The binder covers a patch of strands and loops on a Flavobacteriales secretion system C-terminal sorting domain-containing protein. The patch includes an asparagine-rich turn, the aromatic and charged side chains of nearby strands, and a polar stretch closer to the N-terminus. The binder is an antibody Fv, numbered sequentially along each chain. None of these designs has been made or tested, so every structure and outcome is a prediction.

Target: MRNIIFFIFYIFIGITQLSAQTGTRHNPMSLQNEEKVVLISPNPATNQITVNASKVSTKVNSIAIYSIIGNEVLNIRPESNTVVMNVANLKKGKYIVKTFFSNGNSEVTTLIKN

Starting antibody: VH: QVQLQESGPGLVKPSETLSLTCTVSGGSIISEGVEWGWIRQPPGKGLEWIGSIDVGIITEYNPSLKSRVTISVDTSKNQFSLKMNSMTAADTAVYYCARLRNMRGRGSGELLGTALDYWGQGTLVTVSS VL: QSALTQPPSVSGAPGQRVAISCTGSSANIGPDALVHWYQQLPRTAPKLLIYGGSNRPSGVPDRFSGSQSGTSASLVITGLQPEDEADYFCQSFDSSLLARVFGTGTKVTVL

The two are predicted to dock like this:
Amino acid sequence: MRNIIFFIFYIFIGITQLSAQTGTRHNPMSLQNEEKVVLISPNPATNQITVNASKVSTKVNSIAIYSIIGNEVLNIRPESNTVVMNVANLKKGKYIVKTFFSNGNSEVTTLIKN
Amino acid sequence: QVQLQESGPGLVKPSETLSLTCTVSGGSIISEGVEWGWIRQPPGKGLEWIGSIDVGIITEYNPSLKSRVTISVDTSKNQFSLKMNSMTAADTAVYYCARLRNMRGRGSGELLGTALDYWGQGTLVTVSS
Amino acid sequence: QSALTQPPSVSGAPGQRVAISCTGSSANIGPDALVHWYQQLPRTAPKLLIYGGSNRPSGVPDRFSGSQSGTSASLVITGLQPEDEADYFCQSFDSSLLARVFGTGTKVTVL
Repeated sequence: MRNIIFFIFYIFIGITQLSAQTGTRHNPMSLQNEEKVVLISPNPATNQITVNASKVSTKVNSIAIYSIIGNEVLNIRPESNTVVMNVANLKKGKYIVKTFFSNGNSEVTTLIKN
Repeated sequence: QVQLQESGPGLVKPSETLSLTCTVSGGSIISEGVEWGWIRQPPGKGLEWIGSIDVGIITEYNPSLKSRVTISVDTSKNQFSLKMNSMTAADTAVYYCARLRNMRGRGSGELLGTALDYWGQGTLVTVSS
Repeated sequence: QSALTQPPSVSGAPGQRVAISCTGSSANIGPDALVHWYQQLPRTAPKLLIYGGSNRPSGVPDRFSGSQSGTSASLVITGLQPEDEADYFCQSFDSSLLARVFGTGTKVTVL
């Protein structure tokens, strides 16, 4: 039940933000506040990913990867905001990567594993 | 504009399980950048975070309560719930549901922590025989 | 034992300035652990007053201000009004406990 619903909101929000930016070179304050600060590459992934949160100075406390049904399949406690994670042993599919910051902020990113 | 409303019994017997539900209106429970939580306040005392849920991903609990707390969600009703086992008189409190929002600054890359930006009105739960 | 400590009470006359301290540790107050403040009027739910150390949500009067330095934070109310009589709580994330923690609370009395 819980695992079915999360994707609809992400699509809608992304579309709305893009439409709001169409007319100007200035980034509205609301778009900057909702812009992702964690970038994952490559995505889709095969063997490893780089989780890049170097845009922010707040320390990454942990990074967890969950299957679409909510099982935690990988968890690390990095010492850097640019982090390489080995995903070679993950089965092909869609995953949720949650980045936990030391201040209690978090961010969710979809990972596609080939 | 987002509103939260607690519902559930006001009286629970010792050793029984508390069950509370929070109904969210004016916004979707499956919103990006937010989590949904429970907080309690014993009469005349301070606030204690019980736990919170990032819907469809993970639930986090106060380590002091984790062994007897479960937070769940019903997305079809736009609700989330608290169960707390083995209630005692020390658990008598006003229970609040709240939204936790990841706060961002005006500057690029500024993370401001997670704050409880909307609260329910609270419901008093008394644990008594 | 609370992770964030506040004075039990402070008081002031209308129009005066009061300050509420919130004392913590490097695990719960610092550059990577910003403090939020909540106002709780009598018999009501808490309301977010200050977030991220010094930011006011829409609708909060500018006579409320927050700051933090080292492992301490402060909420200042200038131009004290009778309706400011309430309990005030600081809150942060404690990275050692992996928990959201609230201060002990401060009752503000308007004389």

## Variant 1: Polar side chains in CDR-H3

Heavy-chain R104→S/S108→N scores below the starting design, which remains the incumbent. Heavy-chain R104 rests against target N33, hydrogen-bonds to the E35 backbone and forms a salt bridge with E107, while heavy-chain S108 only grazes target K55. The variant has no reliable modelled placement. Losing the salt bridge is a plausible cause, though the replacements are not tested separately.

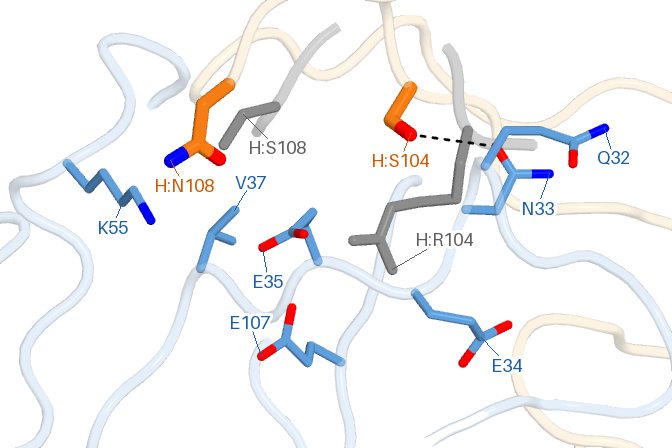
Heavy-chain R104→S/S108→N near target E35, K55 and E107, with old side chains gray, new ones orange and target residues blue. Throughout, dashed lines are the polar contacts of just the one model drawn; some don't hold up in repeat predictions, and the text doesn't count them.

## Variant 2: Leucine to tyrosine

Heavy-chain L111→Y is predicted to destabilize the complex severely. This CDR-H3 leucine nestles among target V37, V56, T58, F101 and N105, and its backbone hydrogen-bonds to N103. With tyrosine, no convincing complex emerges, suggesting that the partly hydrophobic niche cannot accommodate a larger ring with a polar tip.

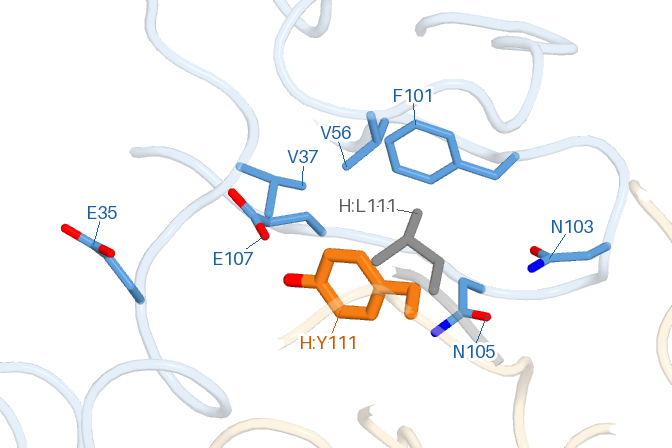
Heavy-chain L111→Y, overlaid on the earlier pose beside target V37, V56 and F101.

## Variant 3: Asparagine to isoleucine

Heavy-chain N102→I scores far below the incumbent. From CDR-H3, the asparagine hydrogen-bonds to target N105 and the backbone of S106. Isoleucine's side chain can make neither bond, which may be why the antibody's position becomes uncertain.

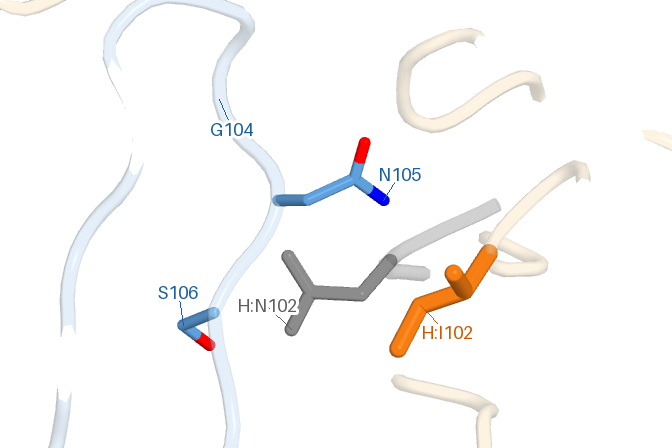
Heavy-chain N102→I beside target G104, N105 and S106.

## Variant 4: Replacements across both chains

Heavy-chain D54→P/R104→K with light-chain L98→F is predicted to stabilize the complex, and becomes the incumbent. In CDR-H2, proline gives up the aspartate's salt bridge to target K98 but still lies against it. Heavy-chain K104 preserves the arginine's charge and contacts, adding a hydrogen bond from its backbone to target Q32. In CDR-L3, a leucine that merely brushes target N61 and R77 gives way to a ring that meets target F100.

The antibody also shifts. Heavy-chain R101 pairs with target E34, heavy-chain M103 and light-chain Y51 reach target M29, and light-chain D32 leaves target T58. The aromatic contact may help, but no single replacement can take the credit.

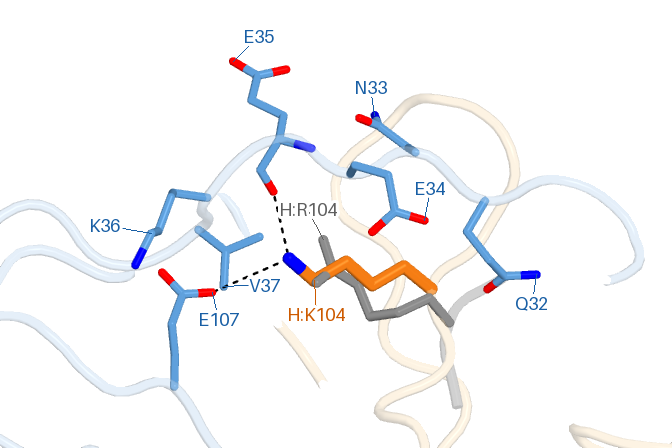
Heavy-chain R104→K near target Q32, N33, E35 and E107.

## Variant 5: A charge in CDR-H2

Heavy-chain I58→E is predicted to be harmful. The isoleucine lies against target Y66, K98 and F100. Glutamate keeps only Y66 of these and, in a different binding arrangement, ends up near target E72. Lost hydrophobic contact and repulsion between the acids probably both contribute.

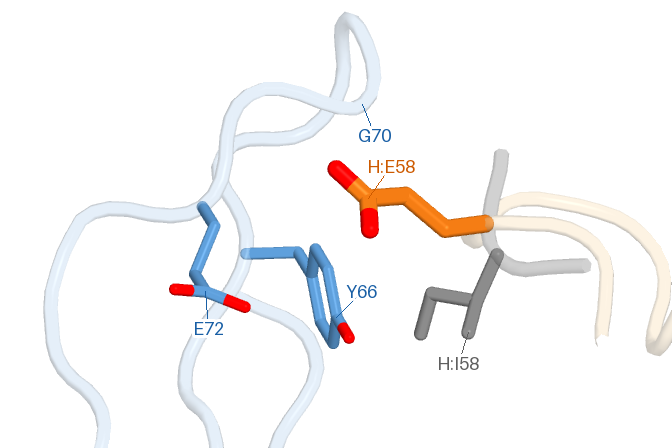
Heavy-chain I58→E near target Y66, G70 and E72, with the old binder overlaid on the new pose.

## Variant 6: Resizing side chains at the turn

Combining heavy-chain L112→V with light-chain F93→W scores far below the incumbent. Heavy-chain L112 only skims target N103 and N105, whereas light-chain F93 sits against target N103 and G104. The variant cannot be placed with confidence. Tryptophan may crowd the turn, although the valine could also disturb CDR-H3.

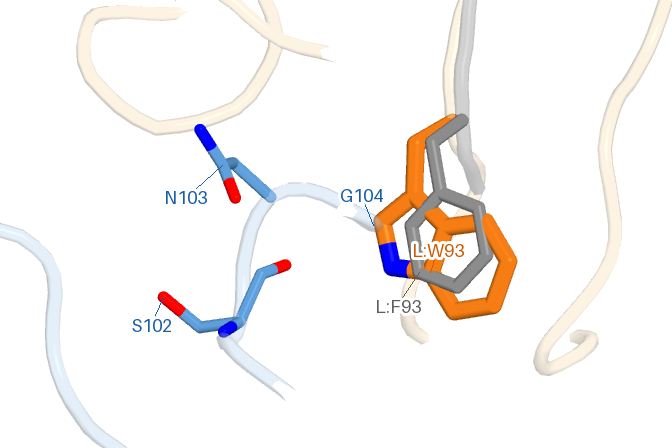
Light-chain F93→W, overlaid on the earlier pose beside target S102, N103 and G104.

## Variant 7: Phenylalanine to serine

On its own, light-chain F93→S is predicted to be very harmful. Serine removes the CDR-L3 ring that covers target N103 and G104, and again no dependable arrangement is found. Together with the previous variant, this suggests that phenylalanine is a close fit for the turn.

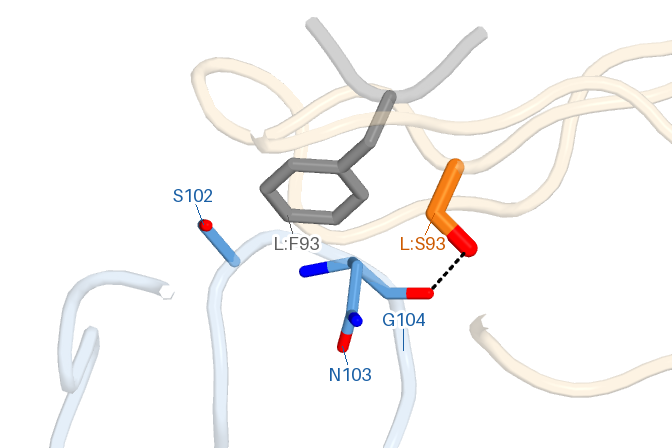
Light-chain F93→S next to target S102, N103 and G104.

## Variant 8: Glycine to leucine

Heavy-chain G105→L is predicted to destabilize the complex. This CDR-H3 glycine shares a backbone-to-backbone hydrogen bond with target N33, while leucine finds no lasting contact. As the antibody shifts, heavy-chain T114 gains contact with target N105, but heavy-chain M103 loses target M29 and N105, and heavy-chain K104 loses target Q32. Glycine may permit a loop shape that keeps its neighbours engaged.

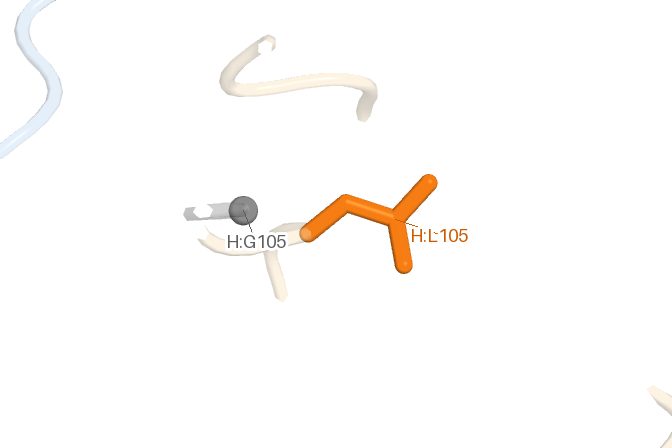
Heavy-chain G105→L, with no target residue near enough to be drawn.

## Variant 9: CDR-H1 and CDR-H2 together

Heavy-chain V34→Y/I57→V scores below the incumbent. Neither residue at heavy-chain position 34 holds a steady target contact, and valine at 57 touches target G70 just as isoleucine does. The cost therefore seems indirect: the antibody moves, breaking the salt bridge from heavy-chain E35 to target K98 and the backbone hydrogen bonds from heavy-chain M103 and K104 to target N105 and Q32. Either replacement could be responsible.

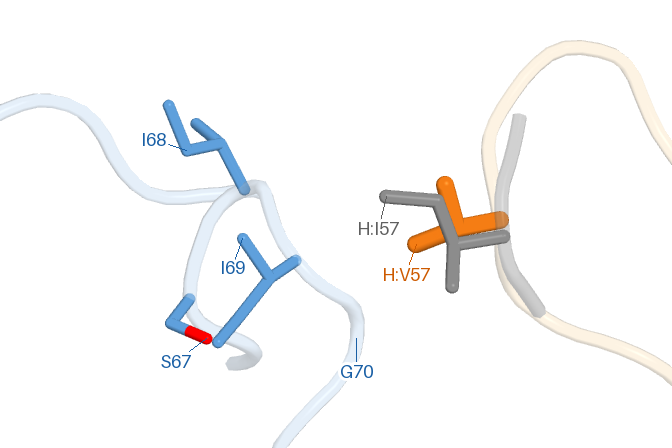
Heavy-chain I57→V near target I68 and G70, with the old binder overlaid on the new pose.

## Variant 10: Glutamate to glycine

Heavy-chain E32→G is predicted to destabilize the complex greatly. The CDR-H1 glutamate forms a salt bridge with target K36, whereas glycine hardly reaches target I13 and E34. The accompanying shift also separates heavy-chain R101 from target E34, and heavy-chain M103 from target M29 and N105. The charge pair may help align the wider interface.

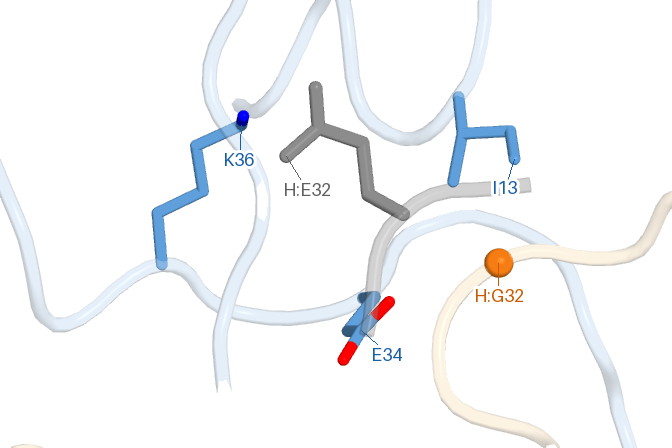
Heavy-chain E32→G with target I13, E34 and K36.

## Variant 11: A ring and a reversion

Heavy-chain G33→F/P54→D scores far above the incumbent and takes its place. In CDR-H1, phenylalanine leans on target E34, where glycine has no steady contact. The restored aspartate touches target K98 as proline does, and also recovers the salt bridge. With a shift in position, heavy-chain I58 meets target I96, heavy-chain E60 meets target F100, and light-chain D32 returns to target T58. Added surface contact and charge pairing both look useful, but their shares cannot be separated.

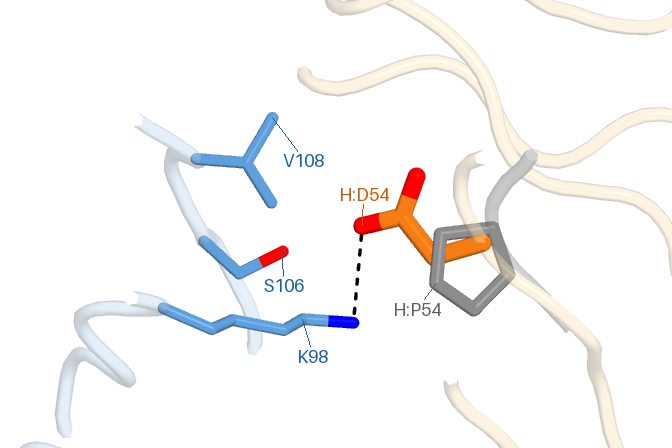
Heavy-chain P54→D near target K98, S106 and V108, with the old binder overlaid on the new pose.

## Variant 12: Adding a hydroxyl

Heavy-chain F33→Y is predicted to be strongly harmful. Local contacts do not explain this: tyrosine keeps the contact with target E34, hydrogen-bonds to its backbone and also touches target A20. The cause may lie in the accompanying shift, in which heavy-chain I57 trades target I68 and G70 for V108, and heavy-chain I58 loses target I96.

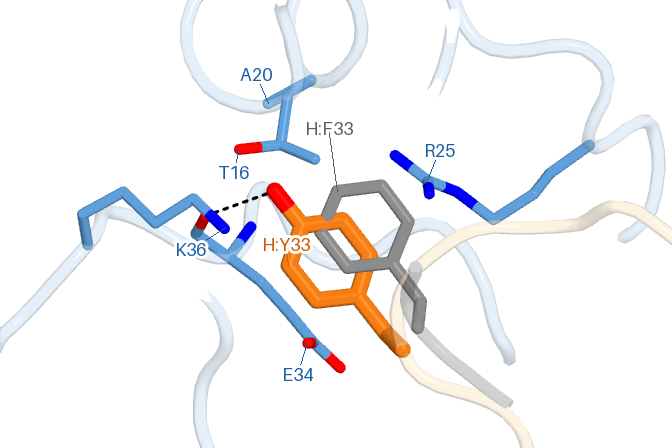
Heavy-chain F33→Y near target A20 and E34, with the old binder overlaid on the new pose.

## Variant 13: A framework position

Light-chain Y51→P scores far below the incumbent. Although a framework residue, this tyrosine hydrogen-bonds to target N27 and Q32 and lies against N27 and M29. Proline offers only a glancing touch on target L31. Heavy-chain I57 and I58 also move as in the previous variant, suggesting that the tyrosine helps orient the whole antibody.

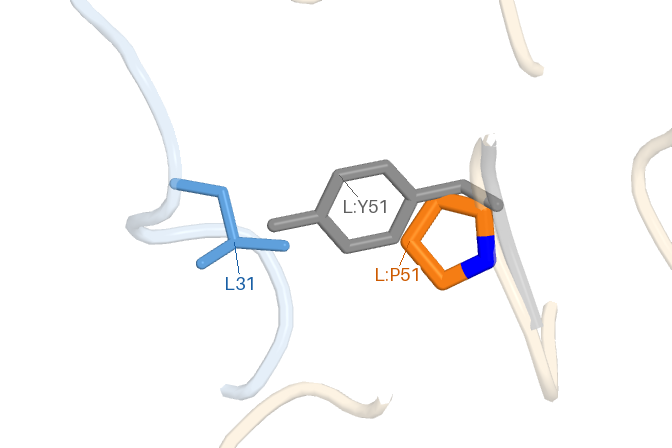
Light-chain Y51→P near target L31, with the old binder overlaid on the new pose.

## Variant 14: CDR-H3 and CDR-L3 together

Heavy-chain G113→L with light-chain R100→Q is predicted to destabilize the complex sharply. The glycine's backbone hydrogen-bonds to target N105, and the arginine bonds to the backbone of target G104. The variant yields no trustworthy placement. Leucine may crowd the turn, the shorter glutamine may fail to reach it, or both.

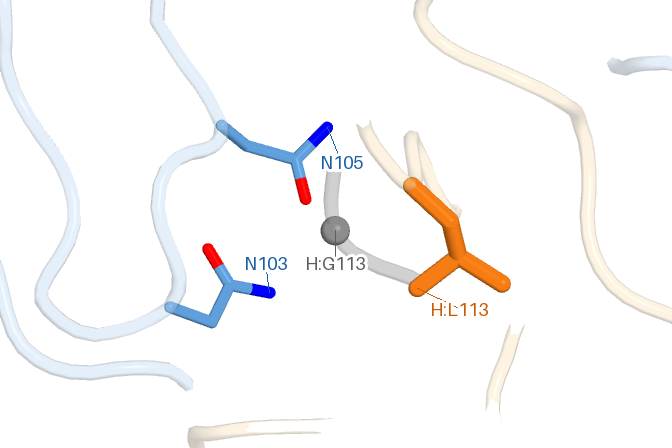
Heavy-chain G113→L, overlaid on the earlier pose beside target N103 and N105.

## Variant 15: Threonine to proline

Heavy-chain T114→P is predicted to be helpful, and is kept. Threonine hydrogen-bonds to the backbone of target G104, while proline rests against that glycine instead. After a shift, heavy-chain N102 exchanges its hydrogen bond to target N105 for close contact with N105 and S106, and light-chain F98 reaches target N61. Heavy-chain M103 loses target M29, and light-chain D32 loses target T58. Proline may stiffen CDR-H3 in a shape that suits the turn.

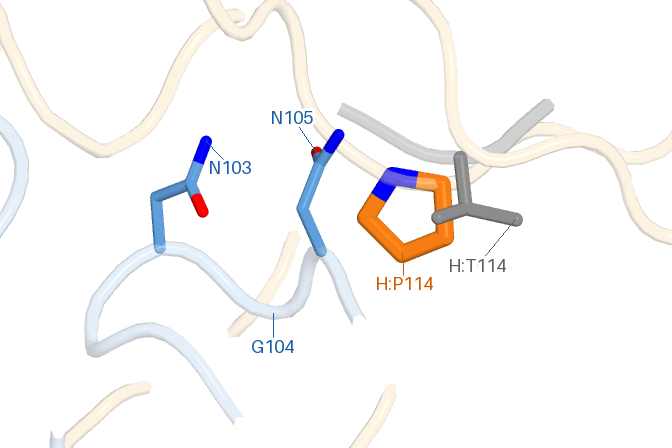
Heavy-chain T114→P near target N103, G104 and N105, with the old binder overlaid on the new pose.

## What this target wants

Variant 15 is the best design overall and scores far above the start. It carries heavy-chain G33→F/R104→K/T114→P and light-chain L98→F, and its interface is modelled with confidence.

Final antibody: VH: QVQLQESGPGLVKPSETLSLTCTVSGGSIISEFVEWGWIRQPPGKGLEWIGSIDVGIITEYNPSLKSRVTISVDTSKNQFSLKMNSMTAADTAVYYCARLRNMKGRGSGELLGPALDYWGQGTLVTVSS VL: QSALTQPPSVSGAPGQRVAISCTGSSANIGPDALVHWYQQLPRTAPKLLIYGGSNRPSGVPDRFSGSQSGTSASLVITGLQPEDEADYFCQSFDSSLFARVFGTGTKVTVL

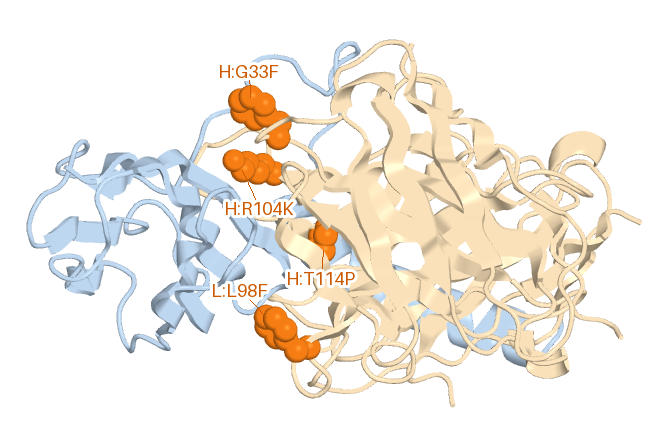
The whole final complex, with the target pale blue, the binder pale orange and side chains that differ from the start as orange spheres.

The predictions favor a close fit around the target's N103–S106 turn. That means a leucine at heavy-chain 111, a hydrogen-bonding asparagine at 102 and a proline at 114, with phenylalanine at light-chain 93. Heavy-chain G113 and light-chain R100 also seem worth keeping, though they are tested only as a pair.

Around the turn, the predictions favor complementary charges: heavy-chain E32 for target K36, heavy-chain E35 and D54 for target K98, heavy-chain R101 for target E34, and a positive side chain at heavy-chain 104 for target E107. They also favor a hydrophobic heavy-chain I58 against target Y66, and retaining light-chain Y51. Phenylalanines at heavy-chain 33 and light-chain 98 belong to improved designs, although each arrives alongside other replacements.

The changes to avoid, as modelled, are much bulkier side chains at the turn, an acid at heavy-chain 58, and giving up heavy-chain E32 or G105. Tyrosine at heavy-chain 33 is also disfavored despite its extra hydrogen bond, so a new contact is best judged together with what happens across the rest of the interface.